A binder for this site on a bacterial M81 family metallopeptidase faces a mixed chemical problem: it must cover greasy side chains, accommodate charged ones, and satisfy the backbone hydrogen bonds of exposed strands, all in competition with water. The binder here is a 74-residue minibinder. Every structure and outcome is computed, not measured, with each effect based on how a predicted interface is rated.

Target sequence: MRIFTALLGTETNTFSPFLTGFANFEQTYLVRGGAHGDQPFSFAVPLIRWRDLASARGWQVVESLAAFAMPAGKTLRHVYERYRDEILGDLRAALPVDAVLLMLHGAMVAQGYDDCEGHLVERVRDIVGAGVPIGVELDLHCHVTPRLIANADAVITFKQPIRRSARKSCSRWLPGPPSTR

Starting binder sequence: RDRRRREEVRRFVRKLSEKIEKFFEKNKDNDDVDDDDEEDFLRDLMLFVLDFPPRFKVKIFVHIDDDGFDIEVV

Predicted starting complex, target first:
Amino acid sequence: MRIFTALLGTETNTFSPFLTGFANFEQTYLVRGGAHGDQPFSFAVPLIRWRDLASARGWQVVESLAAFAMPAGKTLRHVYERYRDEILGDLRAALPVDAVLLMLHGAMVAQGYDDCEGHLVERVRDIVGAGVPIGVELDLHCHVTPRLIANADAVITFKQPIRRSARKSCSRWLPGPPSTR
Amino acid sequence: RDRRRREEVRRFVRKLSEKIEKFFEKNKDNDDVDDDDEEDFLRDLMLFVLDFPPRFKVKIFVHIDDDGFDIEVV
């Protein structure tokens, strides 16, 4: 069994005038291919765990982009489109695949894309067709949109339990926008 | 044929529910749940859901929070 994994996300604050650009992702977390989990701080922990569980089953894993940005304003159109197109290009190159697993935040808005998660999953469906399962994991404060429902086969939304301490170990999610940097 | 499909979906949902219930029961009185156990649970849960045969053409939505869980099949 051959699975494709990717991560793309941010929590957009649509009231912020400080837009999310390439630097915001590069300053937070941006890795490609087999570099997942090689860093001390890993927003790709879910992808690493999927890789480990798949390997234990004797499955092949194709790891694409893992990109995460701290909360700021809308993502610039060309920035979202560049990362989207990189994931889609990696997926086309990886075909045939037996499943696609996406770690998405669920609250990402870009200029011209008010539902980045639904848009990305729809494009993935266009590539893999009706017979390939697409699994999507979303974080809390997400909206499962009609576009996402129409194109995914499995969606797991998770509100972190009382044990938010692990997520709060990354409590340096500072409100100060990276745009001053 | 439709009856068989519905029975298979019900059996799968029961197994899925039992898997989630076991995780909550194991940790109901424990403030110190291991982060690795939570990650293993969440990631294995996704792989379990995706392993359901696509021939049934059902979609599965799972919402999990500190009060419980909800499973929706479409």
């Amino acid at each position: 069994m051959r699975i494709f994994t990717a991560l793309l996300g941010t929590e957009t604050n649509t009231f912020s005038p400080f837009l999310t650009g390439f630097a915001n992702f590069e300053q937070t977390y941006l890795v490609r291919g087999g570099a997942h989990g090689d860093q001390p701080f890993s927003f790709a922990v879910p992808l690493i765990r999927w890789r480990d569980l798949a390997s234990a089953r004797g499955w092949q894993v194709v790891e694409s982009l893992a990109a995460f940005a701290m909360p700021a304003g809308k993502t610039l159109r060309h920035v979202y489109e560049r990362y989207r197109d990189e994931i889609l290009g990696d997926l086309r190159a990886a075909l045939p695949v037996d499943a696609v697993l996406l770690m998405l935040h669920g609250a990402m808005v870009a200029q011209g894309y008010d539902d980045c998660e639904g848009h990305l999953v729809e494009r993935v469906r266009d590539i893999v067709g009706a017979g390939v399962p697409i699994g999507v994991e979303l974080d809390l404060h997400c909206h499962v949109t009609p576009r996402l429902i129409a194109n995914a086969d499995a969606v797991i939304t998770f509100k972190q339990p009382i044990r938010r301490s692990a997520r709060k170990s990354c409590s340096r999610w500072l409100p100060g926008p990276p745009s001053t940097r | 044929r439709d009856r068989r499909r519905r029975e298979e979906v019900r059996r799968f949902v029961r197994k899925l529910s039992e898997k989630i219930e076991k995780f909550f029961e194991k940790n109901k009185d424990n403030d110190d749940v291991d982060d690795d156990d939570e990650e293993d649970f969440l990631r294995d849960l996704m792989l379990f859901v995706l392993d359901f045969p696509p021939r049934f053409k059902v979609k599965i939505f799972v919402h999990i929070d500190d009060d419980g869980f909800d499973i929706e099949v479409v």

The binder initially lays its second helix across the target and pairs its first strand with a target strand. Changes are always to the binder, and each design is made from the running best and compared with it.

Problem 1. Binder E38 lies against target F158 and P161, while D51, on the same helix, has no steady partner. Is E38→F/D51→E predicted to weaken binding?

Solution. No, it is predicted to strengthen it, and both changes are carried forward. In a shifted pose, F38 meets target F158 and I162, and E51 reaches target W59 and forms a salt bridge with R57. A ring suits hydrophobic neighbors and glutamate reaches farther than aspartate, so either change may help.

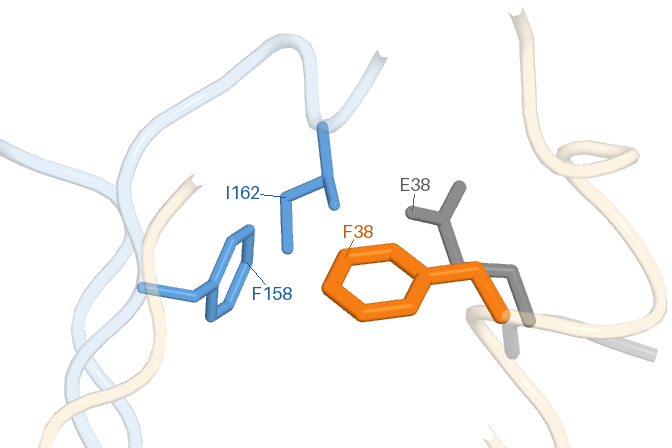
E38→F beside target F158 and I162, with the old binder laid onto the new pose; old side chains are gray, new ones orange and target residues blue. In every panel, a dashed line is a polar contact in that particular model; only those that persist from model to model count as bonds in the text.

Problem 2. D35, in the binder's second helix, makes no lasting contact. Assuming the D35→Q variant were built, would it beat the running best at binding?

Solution. Most likely, yes, by prediction, and it is kept. Q35 rests against target P161 and hydrogen-bonds to the backbone of I162. The longer, neutral amide can donate a hydrogen bond, which probably suits this loop.

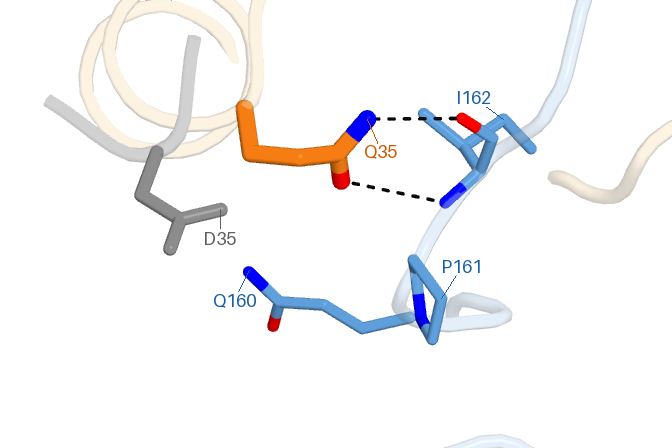
D35→Q with target Q160, P161 and I162.

Problem 3. Binder I64, in the first strand, pairs its backbone with target T157 and K159. How should I64→Q rank against the running best in predicted binding?

Solution. Far below it. The pose shifts, the pairing at this position disappears, and Q64 only grazes target F158, K159 and P161. Isoleucine's branched, nonpolar side chain favors strands and may hold this backbone in place.

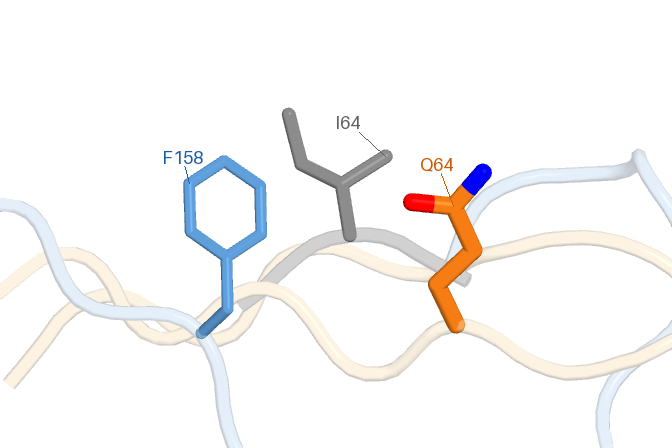
I64→Q near target F158, with the old binder laid onto the new pose.

Problem 4. Binder helix residue L45 contacts target I156, and L47 contacts target W50, L53, A54, R57 and W59. Strand residue K59 lies by target D153 and hydrogen-bonds to the backbone of I149 and A150. Would L45→G/L47→V/K59→E tighten or loosen the modelled grip?

Solution. Loosen it greatly, leaving no reliable pose. Lost hydrophobic bulk, a helix-weakening glycine and an acid facing target D153 are all plausible causes.

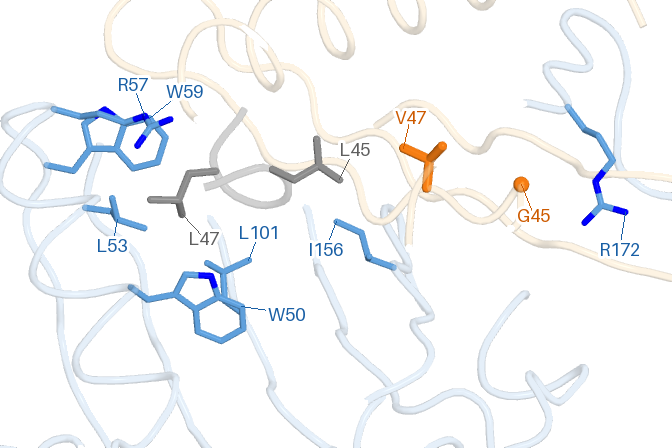
L47→V and L45→G laid onto the earlier pose, with target W50, L53, R57, W59 and I156.

Problem 5. Binder loop residue V33 touches target I162 and R164, and helix residue D36 forms a salt bridge with target R49. Would the binder be expected to bind better or worse after V33→R/D36→E?

Solution. Worse, apparently. Neither new residue finds a steady partner, and binder Q35 loses its hydrogen bond to target I162. Arginine may be unwelcome beside an arginine-rich loop, though the lost salt bridge could also matter.

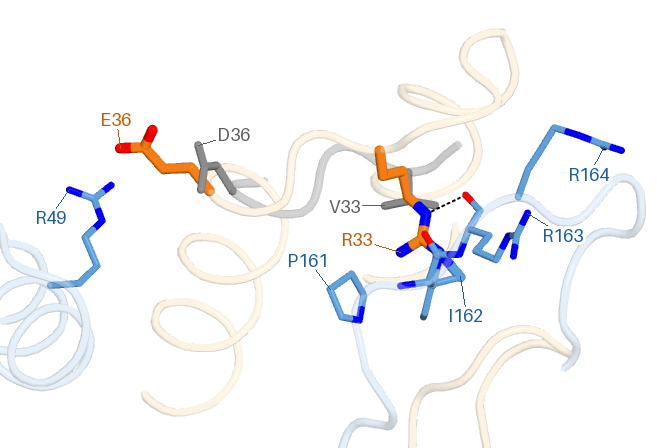
V33→R and D36→E with target R49, I162, R163 and R164.

Problem 6. Along the binder's second helix, E39 bonds with target R49 and Q160, P53 has no steady partner, and P54 touches target P133. Predict the direction in which E39→S/P53→R/P54→L shifts affinity.

Solution. Upward; predicted affinity rises, and all three changes are kept. S39 gives up target R49 but retains Q160. R53 lies along target P133 and forms a salt bridge with D153, while L54 covers target M1 and P133. These contacts, or relief from helix-disrupting prolines, could explain the gain.

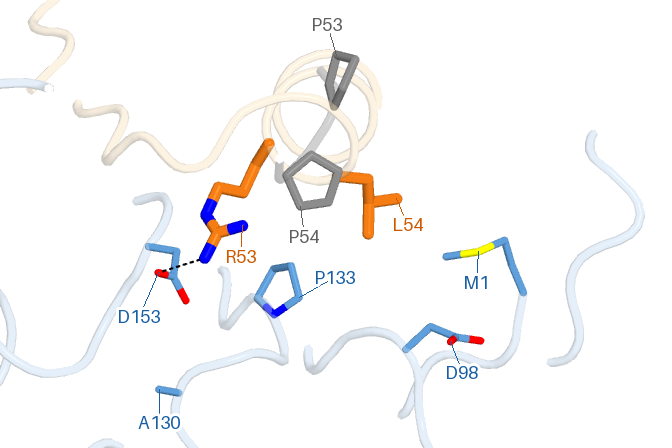
P54→L and P53→R with target M1, P133 and D153, the old binder laid onto the new pose.

Problem 7. Binder F38 contacts target F158, Q160 and I162, and L50 sits among target W59, A99, L101 and P133. V74, ending the second strand, has no steady partner. Does F38→L/L50→V/V74→N weaken predicted binding?

Solution. Yes, it does. The pose shifts, L38 misses target I162, V50 only brushes target A99 and L101, and N74 stays unengaged. The smaller side chains probably underfill their hydrophobic sites.

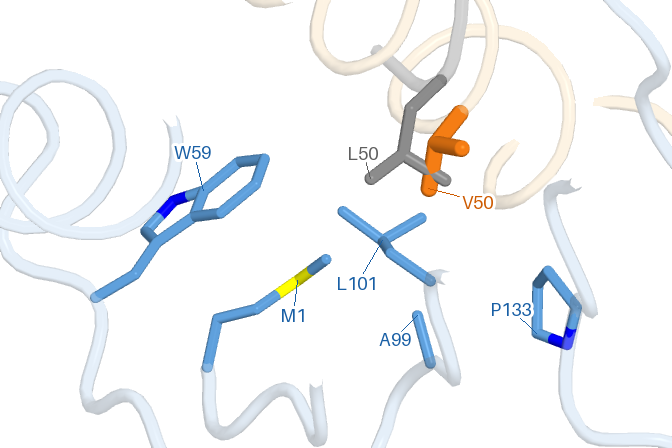
L50→V with target W59, A99, L101 and P133.

Problem 8. Binder L54 covers target M1 and P133. Loop residue D66 bonds with target K159 and the backbone of R163, and strand residue F69 pairs with target K168 and C170. If built, would L54→E/D66→E/F69→Y outdo the running best?

Solution. Probably not; it is predicted to fall far short. E54 retains only target P133, E66 loses the salt bridge and hydrogen bond, and Y69 loses its strand pairing. Preserving charge or aromaticity seems insufficient here, though no single change can be blamed.

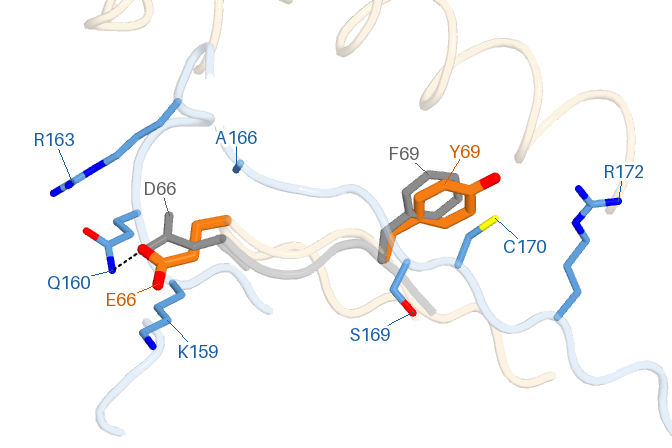
D66→E and F69→Y with target K159, R163, S169 and C170.

Problem 9. Binder helix residue D44 skims target L53. Strand residue V62 pairs with target V155 and T157 and leans on I156. Where should D44→N/V62→I rank in predicted binding?

Solution. About level with the running best, which stays. N44 settles against target L53, and I62 preserves the pairing and the I156 contact, presumably because isoleucine shares valine's strand-friendly branching.

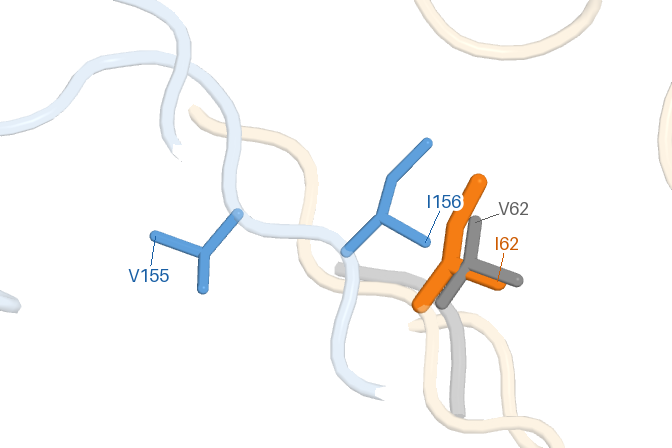
V62→I with target V155 and I156.

Problem 10. Binder loop residue D31 lightly touches target R163 and R164. Would D31→G tighten or loosen the predicted grip?

Solution. Neither, likely, and it is not adopted. G31 has no steady contact, suggesting that the aspartate contributes little despite the positive charges nearby.

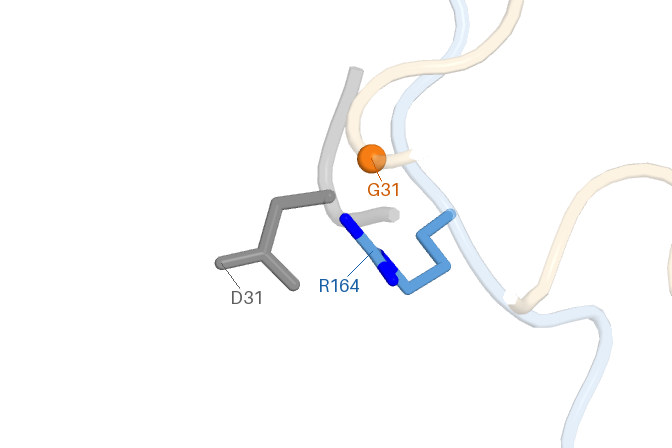
D31→G near target R164, with the old binder laid onto the new pose.

Problem 11. Binder Q35 engages target Q160, P161 and I162. In the first strand, F61 covers target I149 and V155, and V62 pairs with target V155 and T157. Is modelled binding better or worse after Q35→L/F61→L/V62→I?

Solution. Much worse. L35 loses its hydrogen bonds and touches only target Q160, while L61 no longer reaches target I149. I62 keeps its pairing and was tolerated earlier, so suspicion falls on the missing amide and ring.

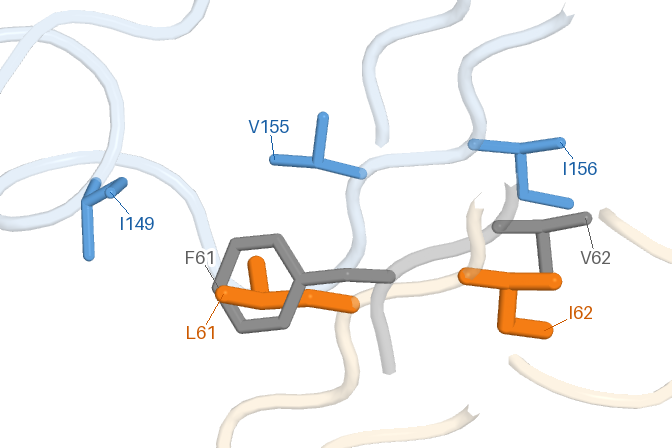
V62→I and F61→L with target I149, V155 and I156.

Problem 12. Binder D31 skims target R163 and R164, and another loop residue, V58, skims target D153. Predict how D31→E/V58→L shifts affinity.

Solution. Downward; predicted affinity drops. E31 gains backbone pairing with target R164, and L58 only brushes target D153 and P178. Elsewhere, binder I71 loses its pairing with target C170 and R172. That may be the cost, but the local contacts do not explain it.

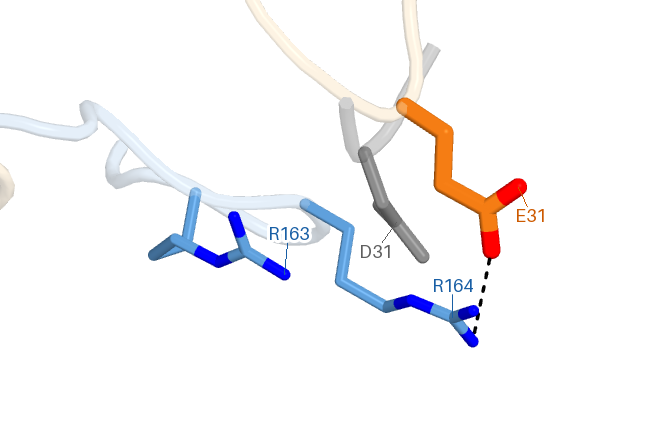
D31→E with target R163 and R164.

Problem 13. Binder helix residue L42 rests on target F158, V62 pairs with the target strand beside I156, and D66 bonds with target K159 and R163. Is L42→R/V62→S/D66→L expected to weaken binding?

Solution. Yes, severely, and no trustworthy complex emerges. Each change plausibly mismatches its site: a charge against an aromatic ring, a small polar group beside isoleucine, and a hydrocarbon replacing a salt bridge.

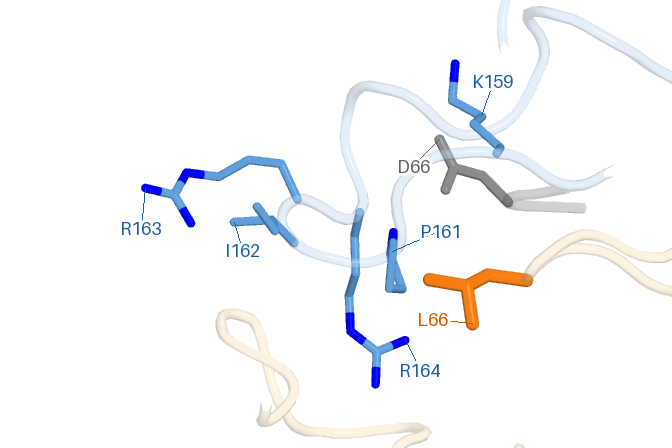
D66→L with target K159, R163 and R164.

Problem 14. Binder D44 makes only glancing contact with target L53. Were D44→Q built, would it beat the running best?

Solution. Probably not; they are predicted to be about even, so D44 stays. Q44 lies against target L53, as asparagine did, but this contact seems to add little.

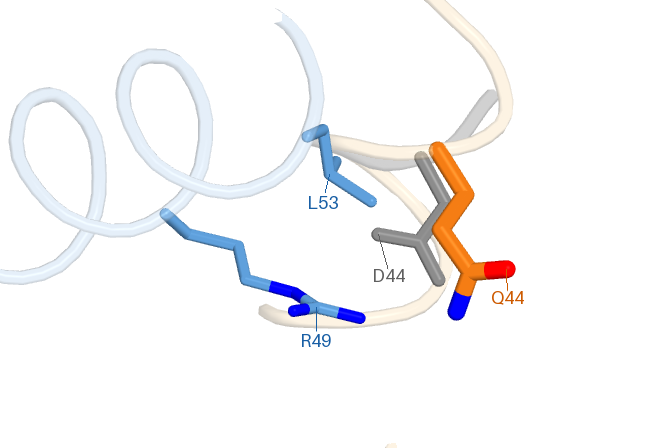
D44→Q with target R49 and L53.

Problem 15. Binder helix residue L50 nestles among target W59, A99, L101 and P133. How should L50→F rank in predicted binding?

Solution. Below the running best. F50 adds target I134 and G135 but loses W59, and binder I71 loses its pairing with target C170. Together with the design containing valine, this suggests that leucine's shape fits best.

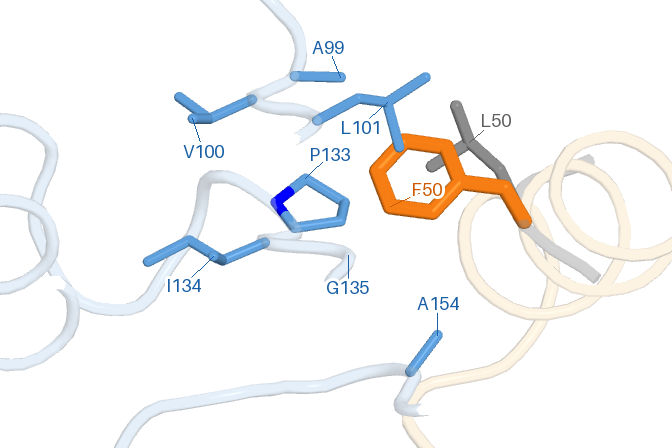
L50→F with target A99, L101, P133, I134 and G135.

Problem 16. Binder helix residues D40, L42 and L45 touch target R49, F158 and I156, respectively. Would D40→S/L42→M/L45→K tighten or loosen the computed grip?

Solution. Loosen it sharply; the binder can no longer be placed with confidence. Lysine against hydrophobic target I156 is a likely culprit, although the other changes may contribute.

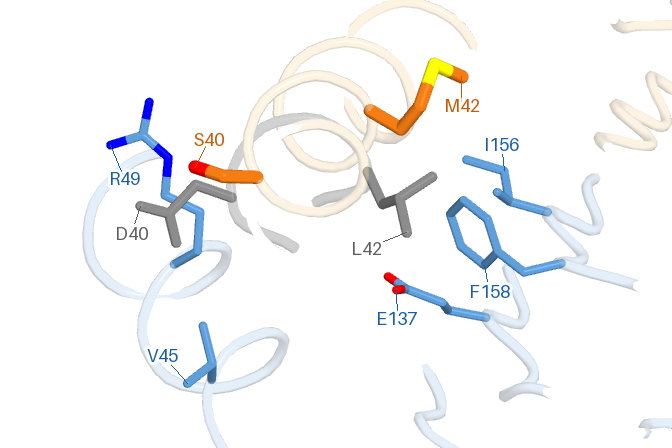
L42→M and D40→S with target R49, I156 and F158.

Problem 17. E21, in the binder's first helix, grazes target R167 and S169, while F38 contacts target F158, Q160 and I162. Should binding be better or worse after E21→D/F38→W?

Solution. Worse, by prediction. The pose shifts, D21 merely brushes target L174, and W38 retains only target F158. Tryptophan may be too bulky for this spot, though its effect is not isolated.

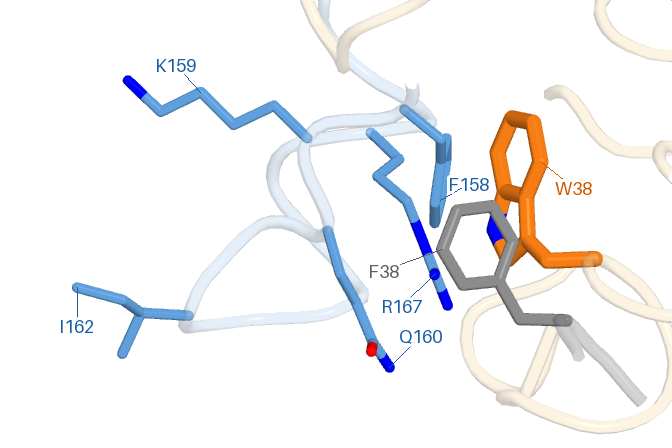
F38→W with target F158, Q160 and I162.

Problem 18. Binder D44 skims target L53, and L47 lies against target W50, L53 and R57. Predict which way D44→E/L47→K moves affinity.

Solution. Steeply downward in the prediction, with no dependable pose. Position 44 tolerated other changes, so the likelier cause is K47, which brings positive charge onto a hydrophobic patch beside target R57.

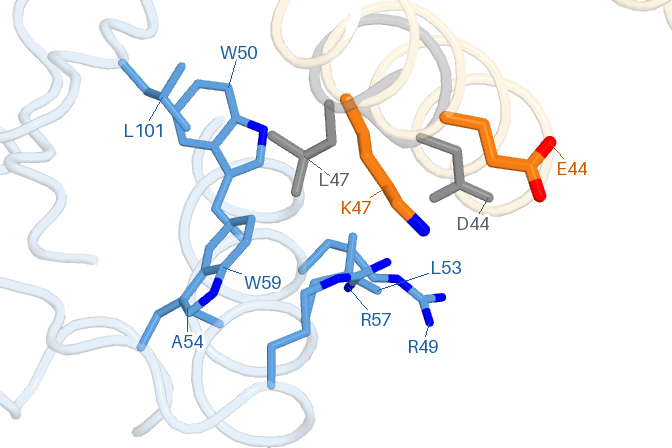
L47→K and D44→E with target W50, L53 and R57.

The overall best is design 6, carrying D35→Q/E38→F/E39→S/D51→E/P53→R/P54→L. Its modelled interface is confident, and its predicted binding is far better than that of the start.

Final binder sequence: RDRRRREEVRRFVRKLSEKIEKFFEKNKDNDDVDQDDFSDFLRDLMLFVLEFRLRFKVKIFVHIDDDGFDIEVV

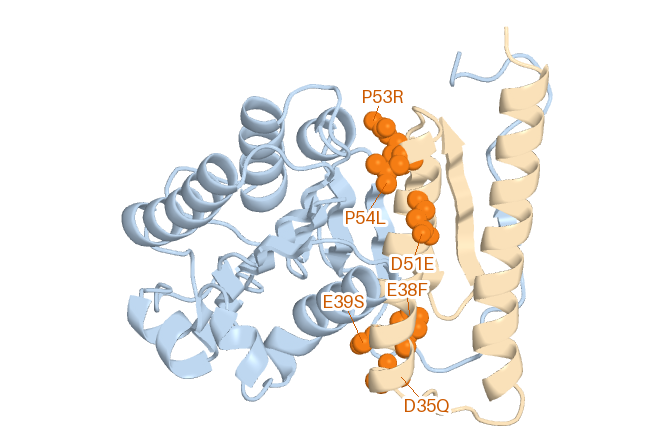
The final complex, with the target pale blue, the binder pale orange and side chains that differ from the start as orange spheres.

The predictions favor a hydrophobic helix face edged with well-placed polar groups. On the binder, that means leucines at 42, 45, 47, 50 and 54 and methionine at 46, covering target W50, L101, P133, I156 and F158, with phenylalanine at 38 beside target I162. Around them, binder Q35 hydrogen-bonds to the target loop, while R43, E51, R53 and D66 meet the opposite charges of target E137, R57, D153 and K159.

They also favor intact strand pairing on both binder strands, with branched nonpolar residues at 62 and 64 and phenylalanines at 61 and 69. Binder positions 31 and 44 appear to allow some freedom. The changes to avoid are charges on the hydrophobic face, polar replacements at 62 or 64, and larger or smaller side chains at 38 or 50. Much of this is inferred from combined changes; the gain from Q35 and the losses from Q64 and F50 are the effects seen in isolation.